# Mutating a nanobody against a Pseudomonas immunity protein

The target is immunity protein 22 of a Pseudomonas polymorphic toxin system: MGSNKIVSIWTANTNWEPSTLRDVMSPEHSDDGDFLGSEFSEAFSLGFIDDDTVEADKIEPTNSLIDAIDGCSYDFDIASDMKNKNTPLTEAPIDTIVAIYDYSFSGTPKTTKIRNNLFTYRGRFEYQ

The starting binder is a 118-residue nanobody: QVQLQESGGGLVQAGGSLRLSCAGSGRSFRRRVVAWFRQAPGKEREFVSSISPDGGTTVYRDSVKGRFTIARDNAANAVYLQMNSLKPEDTAVYYCAAIDRKSKRPYWGQGTQVTVSS

Co-folded model of the target and the binder:
């Protein structure tokens, strides 16, 4: 009964205020209550995402995914898996982390623009 | 990754005051709920006080309300517990903890001894 929990990770360098990130991550619903997605979920074609599984934050700039995940739930466990997988530094600084727990992203698209800022998929990691 | 170091404990007479400090490291300290717990010999570790990341919400154990004040200084990456009107029953090892959002798992510091003599 393996229960290897996974988290999918994206990053960006946006220079946004935290409220802008919250708006981008906020789901919309139709008048009938149907999930319409968020700007983020539409940009990556994610389909339905349980809002309770999403953690997104503005962070102090860094090139390290291990630094970026610091403060997210299970960050010690995720950081350990990032180390085990030899996760590379990013080429440019990142100031935004998006984590979706218990969701396995396909990996495509790897990058997309949201409000003229590039978001990049960085991988999926185990946390339990 | 978050690490915590408590300081400021010591021996004090009943009615006196102490200020405990919890120095945080790591990039996320200011984004975490920080709590103080205490443990007297032979007793369970008990909640004392907590403070939200922005400092706007504080919670106190009933027995310390009005005597203890929790505060944070995010520029200094620190949380403080001002303890006034100390009583012998406040004698304990005091621990600060940073709380994991989903798992609720505490990340404990090492503790600092507070001894209140009558």
């Amino acid at each position: 009964m393996g229960s290897n929990k996974i988290v999918s990770i994206w990053t960006a360098n946006t220079n946004w205020e935290p409220s802008t990130l919250r708006d981008v991550m906020s789901p919309e619903h139709s008048d009938d209550g149907d999930f319409l997605g968020s700007e983020f979920s539409e940009a990556f074609s994610l389909g339905f995402i349980d809002d309770d599984t999403v953690e997104a934050d503005k962070i102090e700039p860094t090139n390290s995914l291990i630094d970026a995940i610091d403060g997210c739930s299970y960050d010690f466990d995720i950081a350990s898996d990032m180390k085990n997988k030899n996760t590379p530094l990013t080429e440019a600084p990142i100031d935004t982390i998006v984590a979706i727990y218990d969701y396995s992203f396909s990996g495509t698209p790897k990058t997309t623009k949201i409000r003229n800022n590039l978001f990049t998929y960085r991988g999926r990691f185990e946390y339990q | 990754q978050v690490q915590l170091q408590e300081s400021g404990g010591g021996l004090v007479q009943a009615g006196g005051s102490l200020r405990l400090s919890c120095a945080g490291s790591g990039r996320s300290f200011r984004r975490r709920v920080v709590a103080w717990f205490r443990q007297a010999p032979g007793k369970e570790r008990e909640f004392v006080s907590s403070i939200s990341p922005d400092g706007g919400t504080t919670v106190y154990r009933d027995s310390v309300k009005g005597r203890f004040t929790i505060a944070r200084d995010n520029a200094a990456n620190a949380v403080y517990l001002q303890m006034n009107s100390l009583k012998p029953e406040d004698t304990a090892v005091y621990y600060c903890a940073a709380i994991d959002r989903k798992s609720k798992r505490p990340y404990w510091g090492q503790g600092t001894q507070v001894t209140v003599s009558s």

The target site is acidic, with Glu55, Asp57, Asp70 and Asp75 lying alongside Ser73 and the aromatic Tyr74 and Tyr101. The binder meets it mainly through its CDR1 and CDR3 loops. Numbering is sequential along each chain and follows no antibody scheme.

All structures and binding outcomes here are computed, and none has been measured. Each mutant is made from the running best, initially the starting binder.

## Asp100 to Glu, Ser103 to Gly

In CDR3, binder Asp100 touches target Ser73 and hydrogen-bonds to the backbone of target Tyr74, a residue that binder Ser103 also touches. Predicted binding is greatly diminished in this mutant. No reliable pose emerges, so contacts cannot explain the loss, though a longer acid or a more flexible glycine might unsettle the loop.

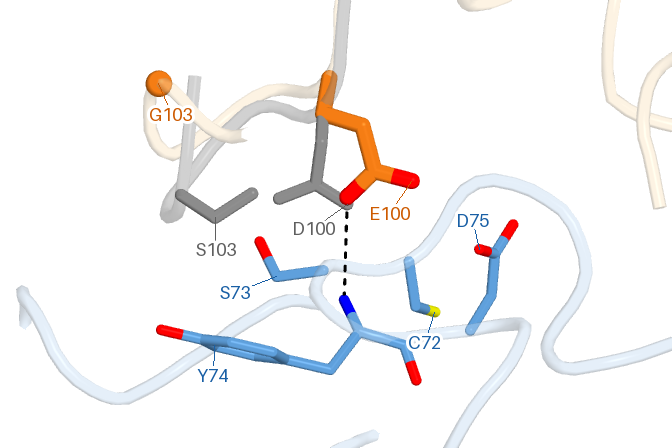
Asp100 to Glu and Ser103 to Gly, with old side chains gray, new ones orange, and target Ser73, Tyr74 and Asp75 blue. Dashes in these pictures mark polar contacts in a single prediction; a bond that most other predictions lack is treated as absent in the text.

## Arg101 to Lys, Lys102 to Arg

Binder Arg101 forms salt bridges with target Glu55 and Asp57, while binder Lys102 lies against target Ser73, Tyr74 and Tyr101. The mutant is predicted to bind more tightly and becomes the running best. Lys101 loses both bridges, but Arg102 keeps its predecessor's contacts and adds packing against target Glu55. Its broad guanidinium group may fill the site better, although neither mutation is tested alone.

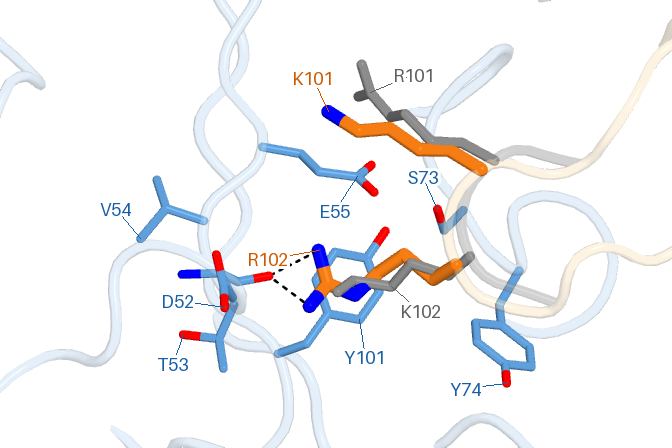
Arg101 to Lys and Lys102 to Arg beside target Glu55, Tyr74 and Tyr101.

## Ser28 to Arg, Asp100 to Arg, Arg102 to His, Ser103 to Ile

Binder Ser28, in CDR1, hydrogen-bonds to target Asp70, and the other three residues hold target Ser73 and Tyr74. This mutant is expected to bind far less tightly than the running best. It has no dependable pose, and the cause remains unresolved.

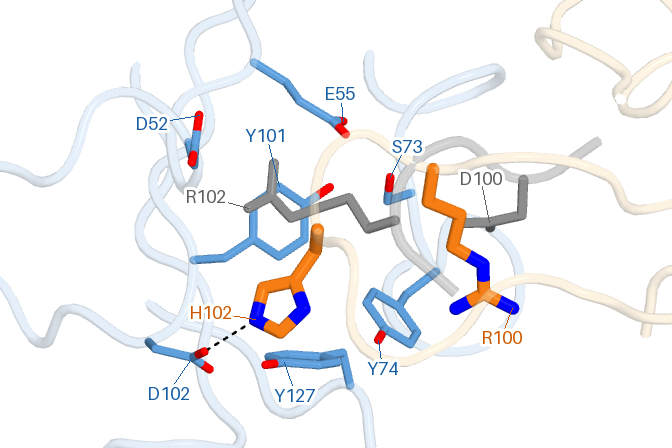
Asp100 to Arg and Arg102 to His near target Ser73, Tyr74 and Tyr101.

## Arg102 to Lys, Tyr107 to Glu

Binder Arg102 rests against the target tyrosines, while binder Tyr107 hydrogen-bonds to target Asp75 and touches target Phe76. The predicted effect on affinity is detrimental. Lys102 gains a salt bridge with target Asp102, but Glu107 gives up the aromatic contact and sits near target Asp75, where like charges probably repel.

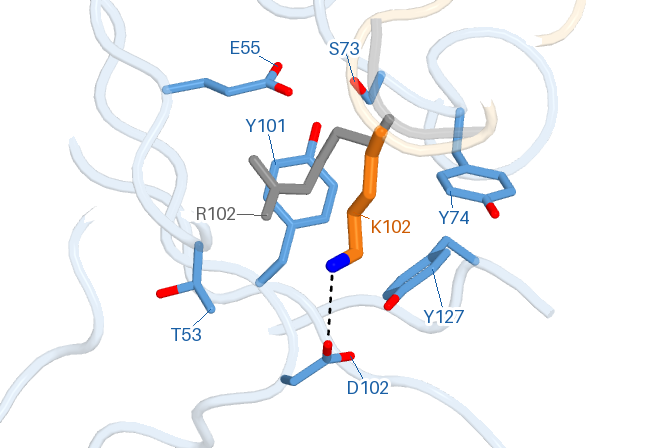
Arg102 to Lys among target Tyr74, Tyr101, Asp102 and Tyr127.

## Arg27 to Leu, Ser103 to Gly

Binder Arg27 touches target Glu60, Asp67 and Asp70, and binder Ser103 touches target Tyr74. Together, these mutations are a large setback for predicted binding. No pose is convincing. Leucine may suit the acidic patch poorly, but Gly103 could equally be responsible.

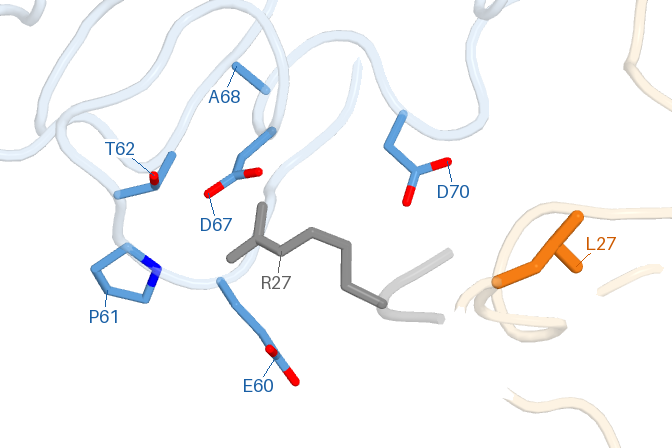
Arg27 to Leu, laid onto the earlier pose, near target Glu60, Asp67 and Asp70.

## Asp100 to Ile, Tyr107 to Arg

Binder Asp100 sits near the like-charged target Asp75, to which binder Tyr107 hydrogen-bonds. Modelled binding is sharply diminished, with no reliable pose. Removing an apparent repulsion and adding a positive charge is evidently not enough here.

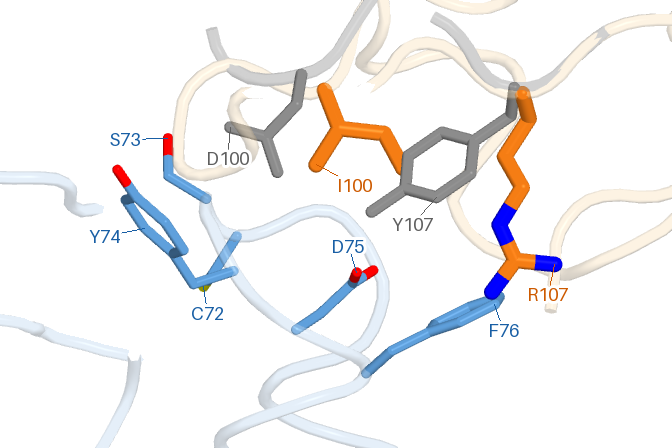
Asp100 to Ile and Tyr107 to Arg, laid onto the earlier pose, near target Asp75 and Phe76.

## Asp100 to Lys, Arg102 to Met

Binder Asp100 and Arg102 hydrogen-bond to the target backbone at Tyr74 and Asp52, respectively. Binding is predicted to be much looser than in the running best. The mutant cannot be placed with confidence, perhaps because the long lysine fits poorly where aspartate sat.

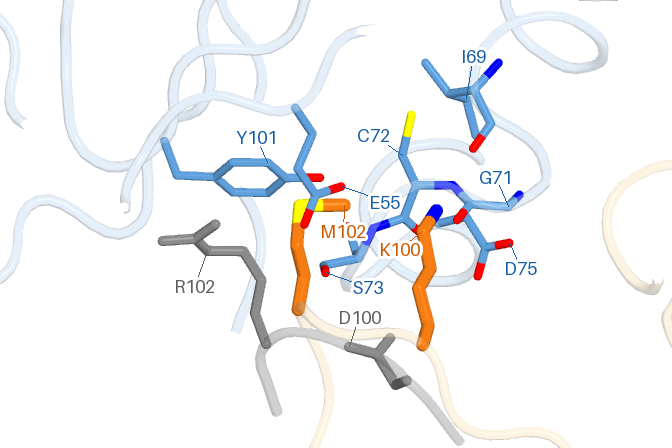
Asp100 to Lys and Arg102 to Met, laid onto the earlier pose, near target Ser73 and Asp75.

## Phe29 to Leu, Thr57 to Asp

Neither binder Phe29 in CDR1 nor Thr57 in CDR2 steadily touches the target. The mutant is expected to bind less tightly than the running best. The new residues also lack steady contacts, yet the pose shifts and binder Arg27 releases target Glu60 and Asp67. This suggests an indirect effect, possibly through loop shape.

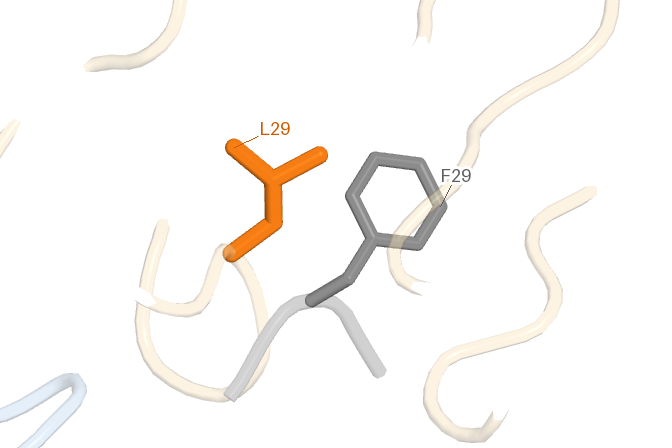
Phe29 to Leu, with no target residue close enough to draw.

## Asp100 to Ser, Arg102 to Phe

Both binder residues contact target Ser73 and Tyr74. The computed effect on affinity is strongly detrimental. Without a trustworthy pose or single mutants, the two contributions cannot be separated.

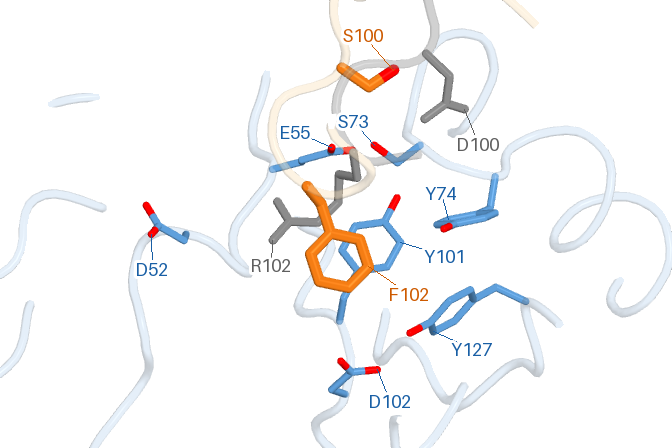
Asp100 to Ser and Arg102 to Phe near target Ser73, Tyr74 and Tyr101.

## Ser28 to Ile, Arg102 to Lys

Binder Ser28 hydrogen-bonds to target Asp70, and binder Arg102 lies against target Glu55, Tyr74 and Tyr101. The pair is a major setback for predicted binding and leaves the pose uncertain. Lys102 allows a defined pose in earlier designs, so suspicion falls on the bulky, branched Ile28.

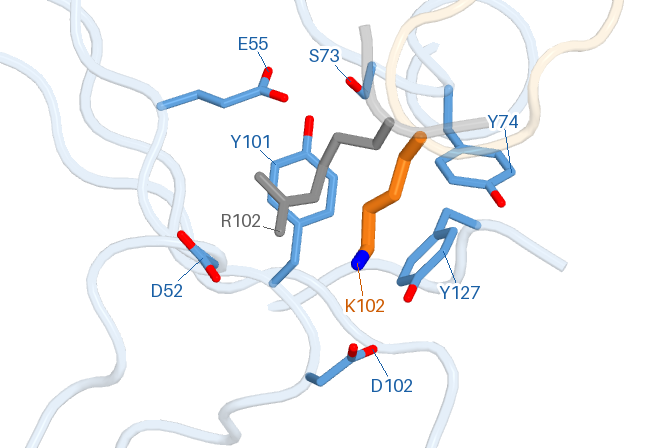
Arg102 to Lys beside target Glu55, Tyr74 and Tyr101.

## Asp100 to Ser, Ser103 to Phe

Binder Asp100 and Ser103 both meet target Tyr74. Predicted binding is again greatly diminished. No clear pose shows why, but phenylalanine may crowd the space, or serine may be a poor substitute for aspartate.

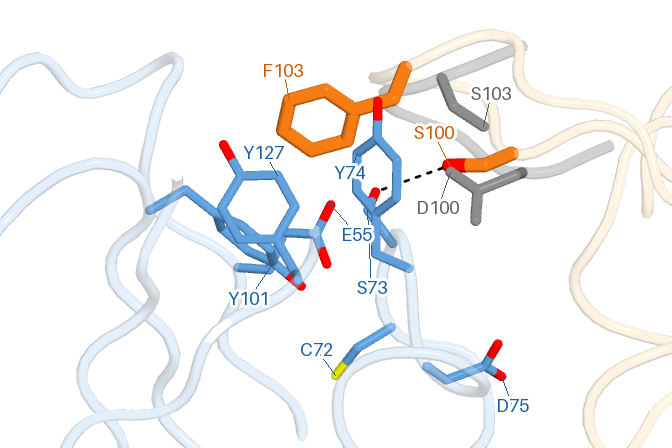
Asp100 to Ser and Ser103 to Phe near target Ser73, Tyr74 and Asp75.

## Arg32 to His, Asp100 to Gln, Lys101 to His, Arg102 to Asn

Binder Arg32 forms salt bridges with target Asp70 and Asp75. The three CDR3 residues touch target Ser73, although binder Lys101 only grazes it. The mutant is predicted to bind far more loosely and has no settled pose. Removing three positive charges may weaken attraction to this acidic site.

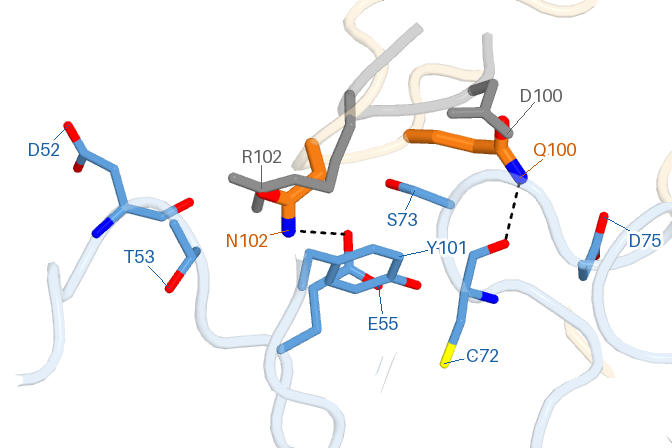
Asp100 to Gln and Arg102 to Asn near target Glu55, Ser73 and Asp75.

## Arg27 to Lys, Arg32 to Lys, Arg102 to Phe, Pro106 to Val

Binder Arg27 and Arg32 engage the acids around target Asp70, binder Arg102 meets the target tyrosines, and binder Pro106 makes no steady contact. This mutant is expected to bind more tightly and becomes the running best.

The pose shifts. Binder Phe102 nestles against target Tyr74, Tyr101 and Tyr127, and its backbone hydrogen-bonds to target Glu55 and Ser73. Binder Lys32 trades the salt bridges for a hydrogen bond to the target Gly71 backbone. Binder Lys27 only brushes target Asp70, and binder Val106 still has no steady contact. Elsewhere, binder Asp54 gains a salt bridge with target Arg22, while binder Asp100 loses both its hydrogen bond and its closeness to target Asp75.

An aromatic ring plausibly suits the tyrosine cluster. However, Phe102 fares badly alongside Ser100, and it cannot take sole credit here.

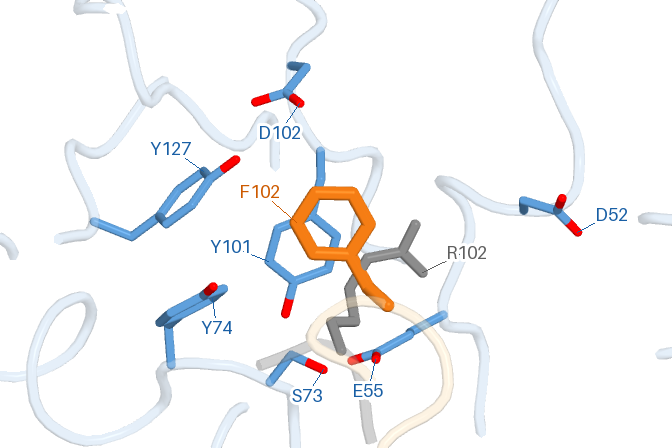
Arg102 to Phe among target Tyr74, Tyr101 and Tyr127.

## Arg31 to Lys, Ser103 to Ala

Binder Arg31 forms a salt bridge with target Asp57 and hydrogen-bonds to the target backbone at Ala68 and Asp70. Binder Ser103 contacts target Ser73 and Tyr74. The predicted effect on affinity is severely detrimental. Both mutations are conservative, and there is no reliable pose to explain the result.

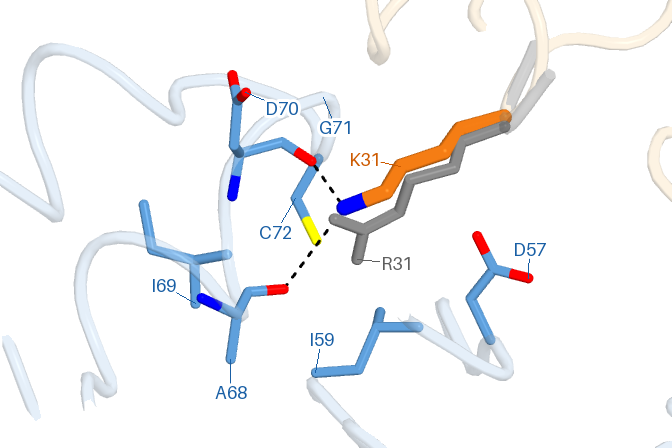
Arg31 to Lys near target Asp57, Ala68 and Asp70.

## Ser28 to Pro, Arg31 to Lys

Binder Ser28 now only skims target Asp70 and Gly71, while binder Arg31 pairs with target Asp57. These mutations are an improvement for predicted binding, and both are kept.

Pro28 rests on target Asp70 and may stiffen CDR1. Binder Lys31 loses the salt bridge but keeps the backbone hydrogen bonds and fits against target Asp57, Asp70, Gly71 and Cys72. Binder Lys27 gains a salt bridge with target Asp75. Since Lys31 is tolerated here, Ala103 is the likelier cause of the preceding loss, unless Pro28 compensates.

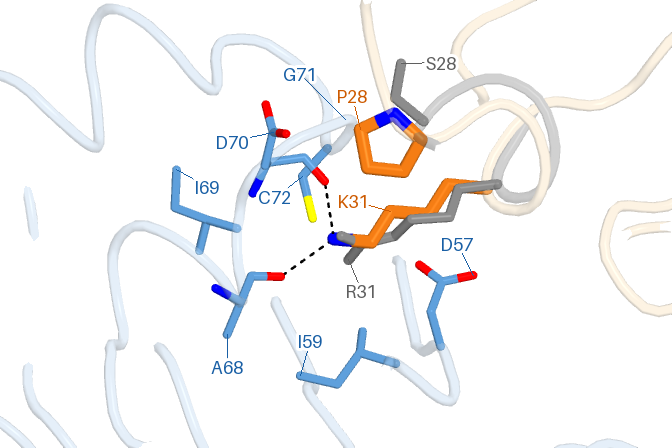
Ser28 to Pro and Arg31 to Lys near target Asp57, Asp70 and Gly71.

## What this target wants

The last mutant is the overall best and is predicted to bind far better than the starting binder. It carries Lys27, Pro28, Lys31, Lys32, Lys101, Phe102 and Val106: QVQLQESGGGLVQAGGSLRLSCAGSGKPFRKKVVAWFRQAPGKEREFVSSISPDGGTTVYRDSVKGRFTIARDNAANAVYLQMNSLKPEDTAVYYCAAIDKFSKRVYWGQGTQVTVSS

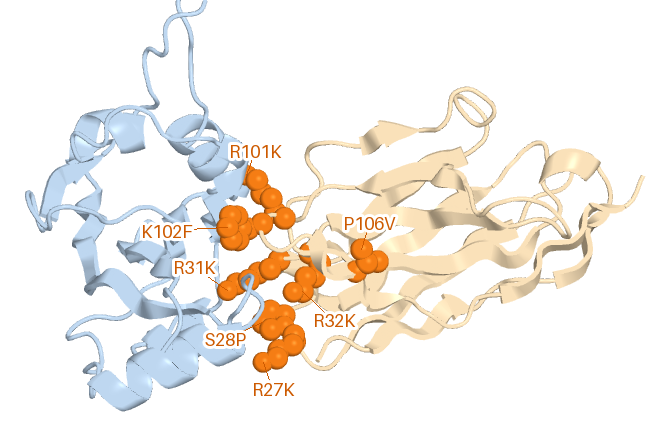
The final complex, with the target pale blue, the binder pale orange and mutated side chains as orange spheres.

The predictions favor a positively charged CDR1. Binder Lys27 pairs with target Asp70 and Asp75, binder Arg30 pairs with target Glu60, and binder Lys31 and Lys32 hydrogen-bond to the target backbone. In CDR3, they favor Lys101 pairing with target Asp51 and, in this setting, an aromatic binder residue 102 among the target tyrosines. CDR2 contributes an acid, Asp54, opposite target Arg22.

The predictions also favor keeping binder Asp100 and Ser103. Every mutant replacing either fares far worse, although each carries other mutations too. With the same caveat, they argue against a bulky side chain at binder position 28, an acid at 107, and assuming that residues without target contacts are free to change.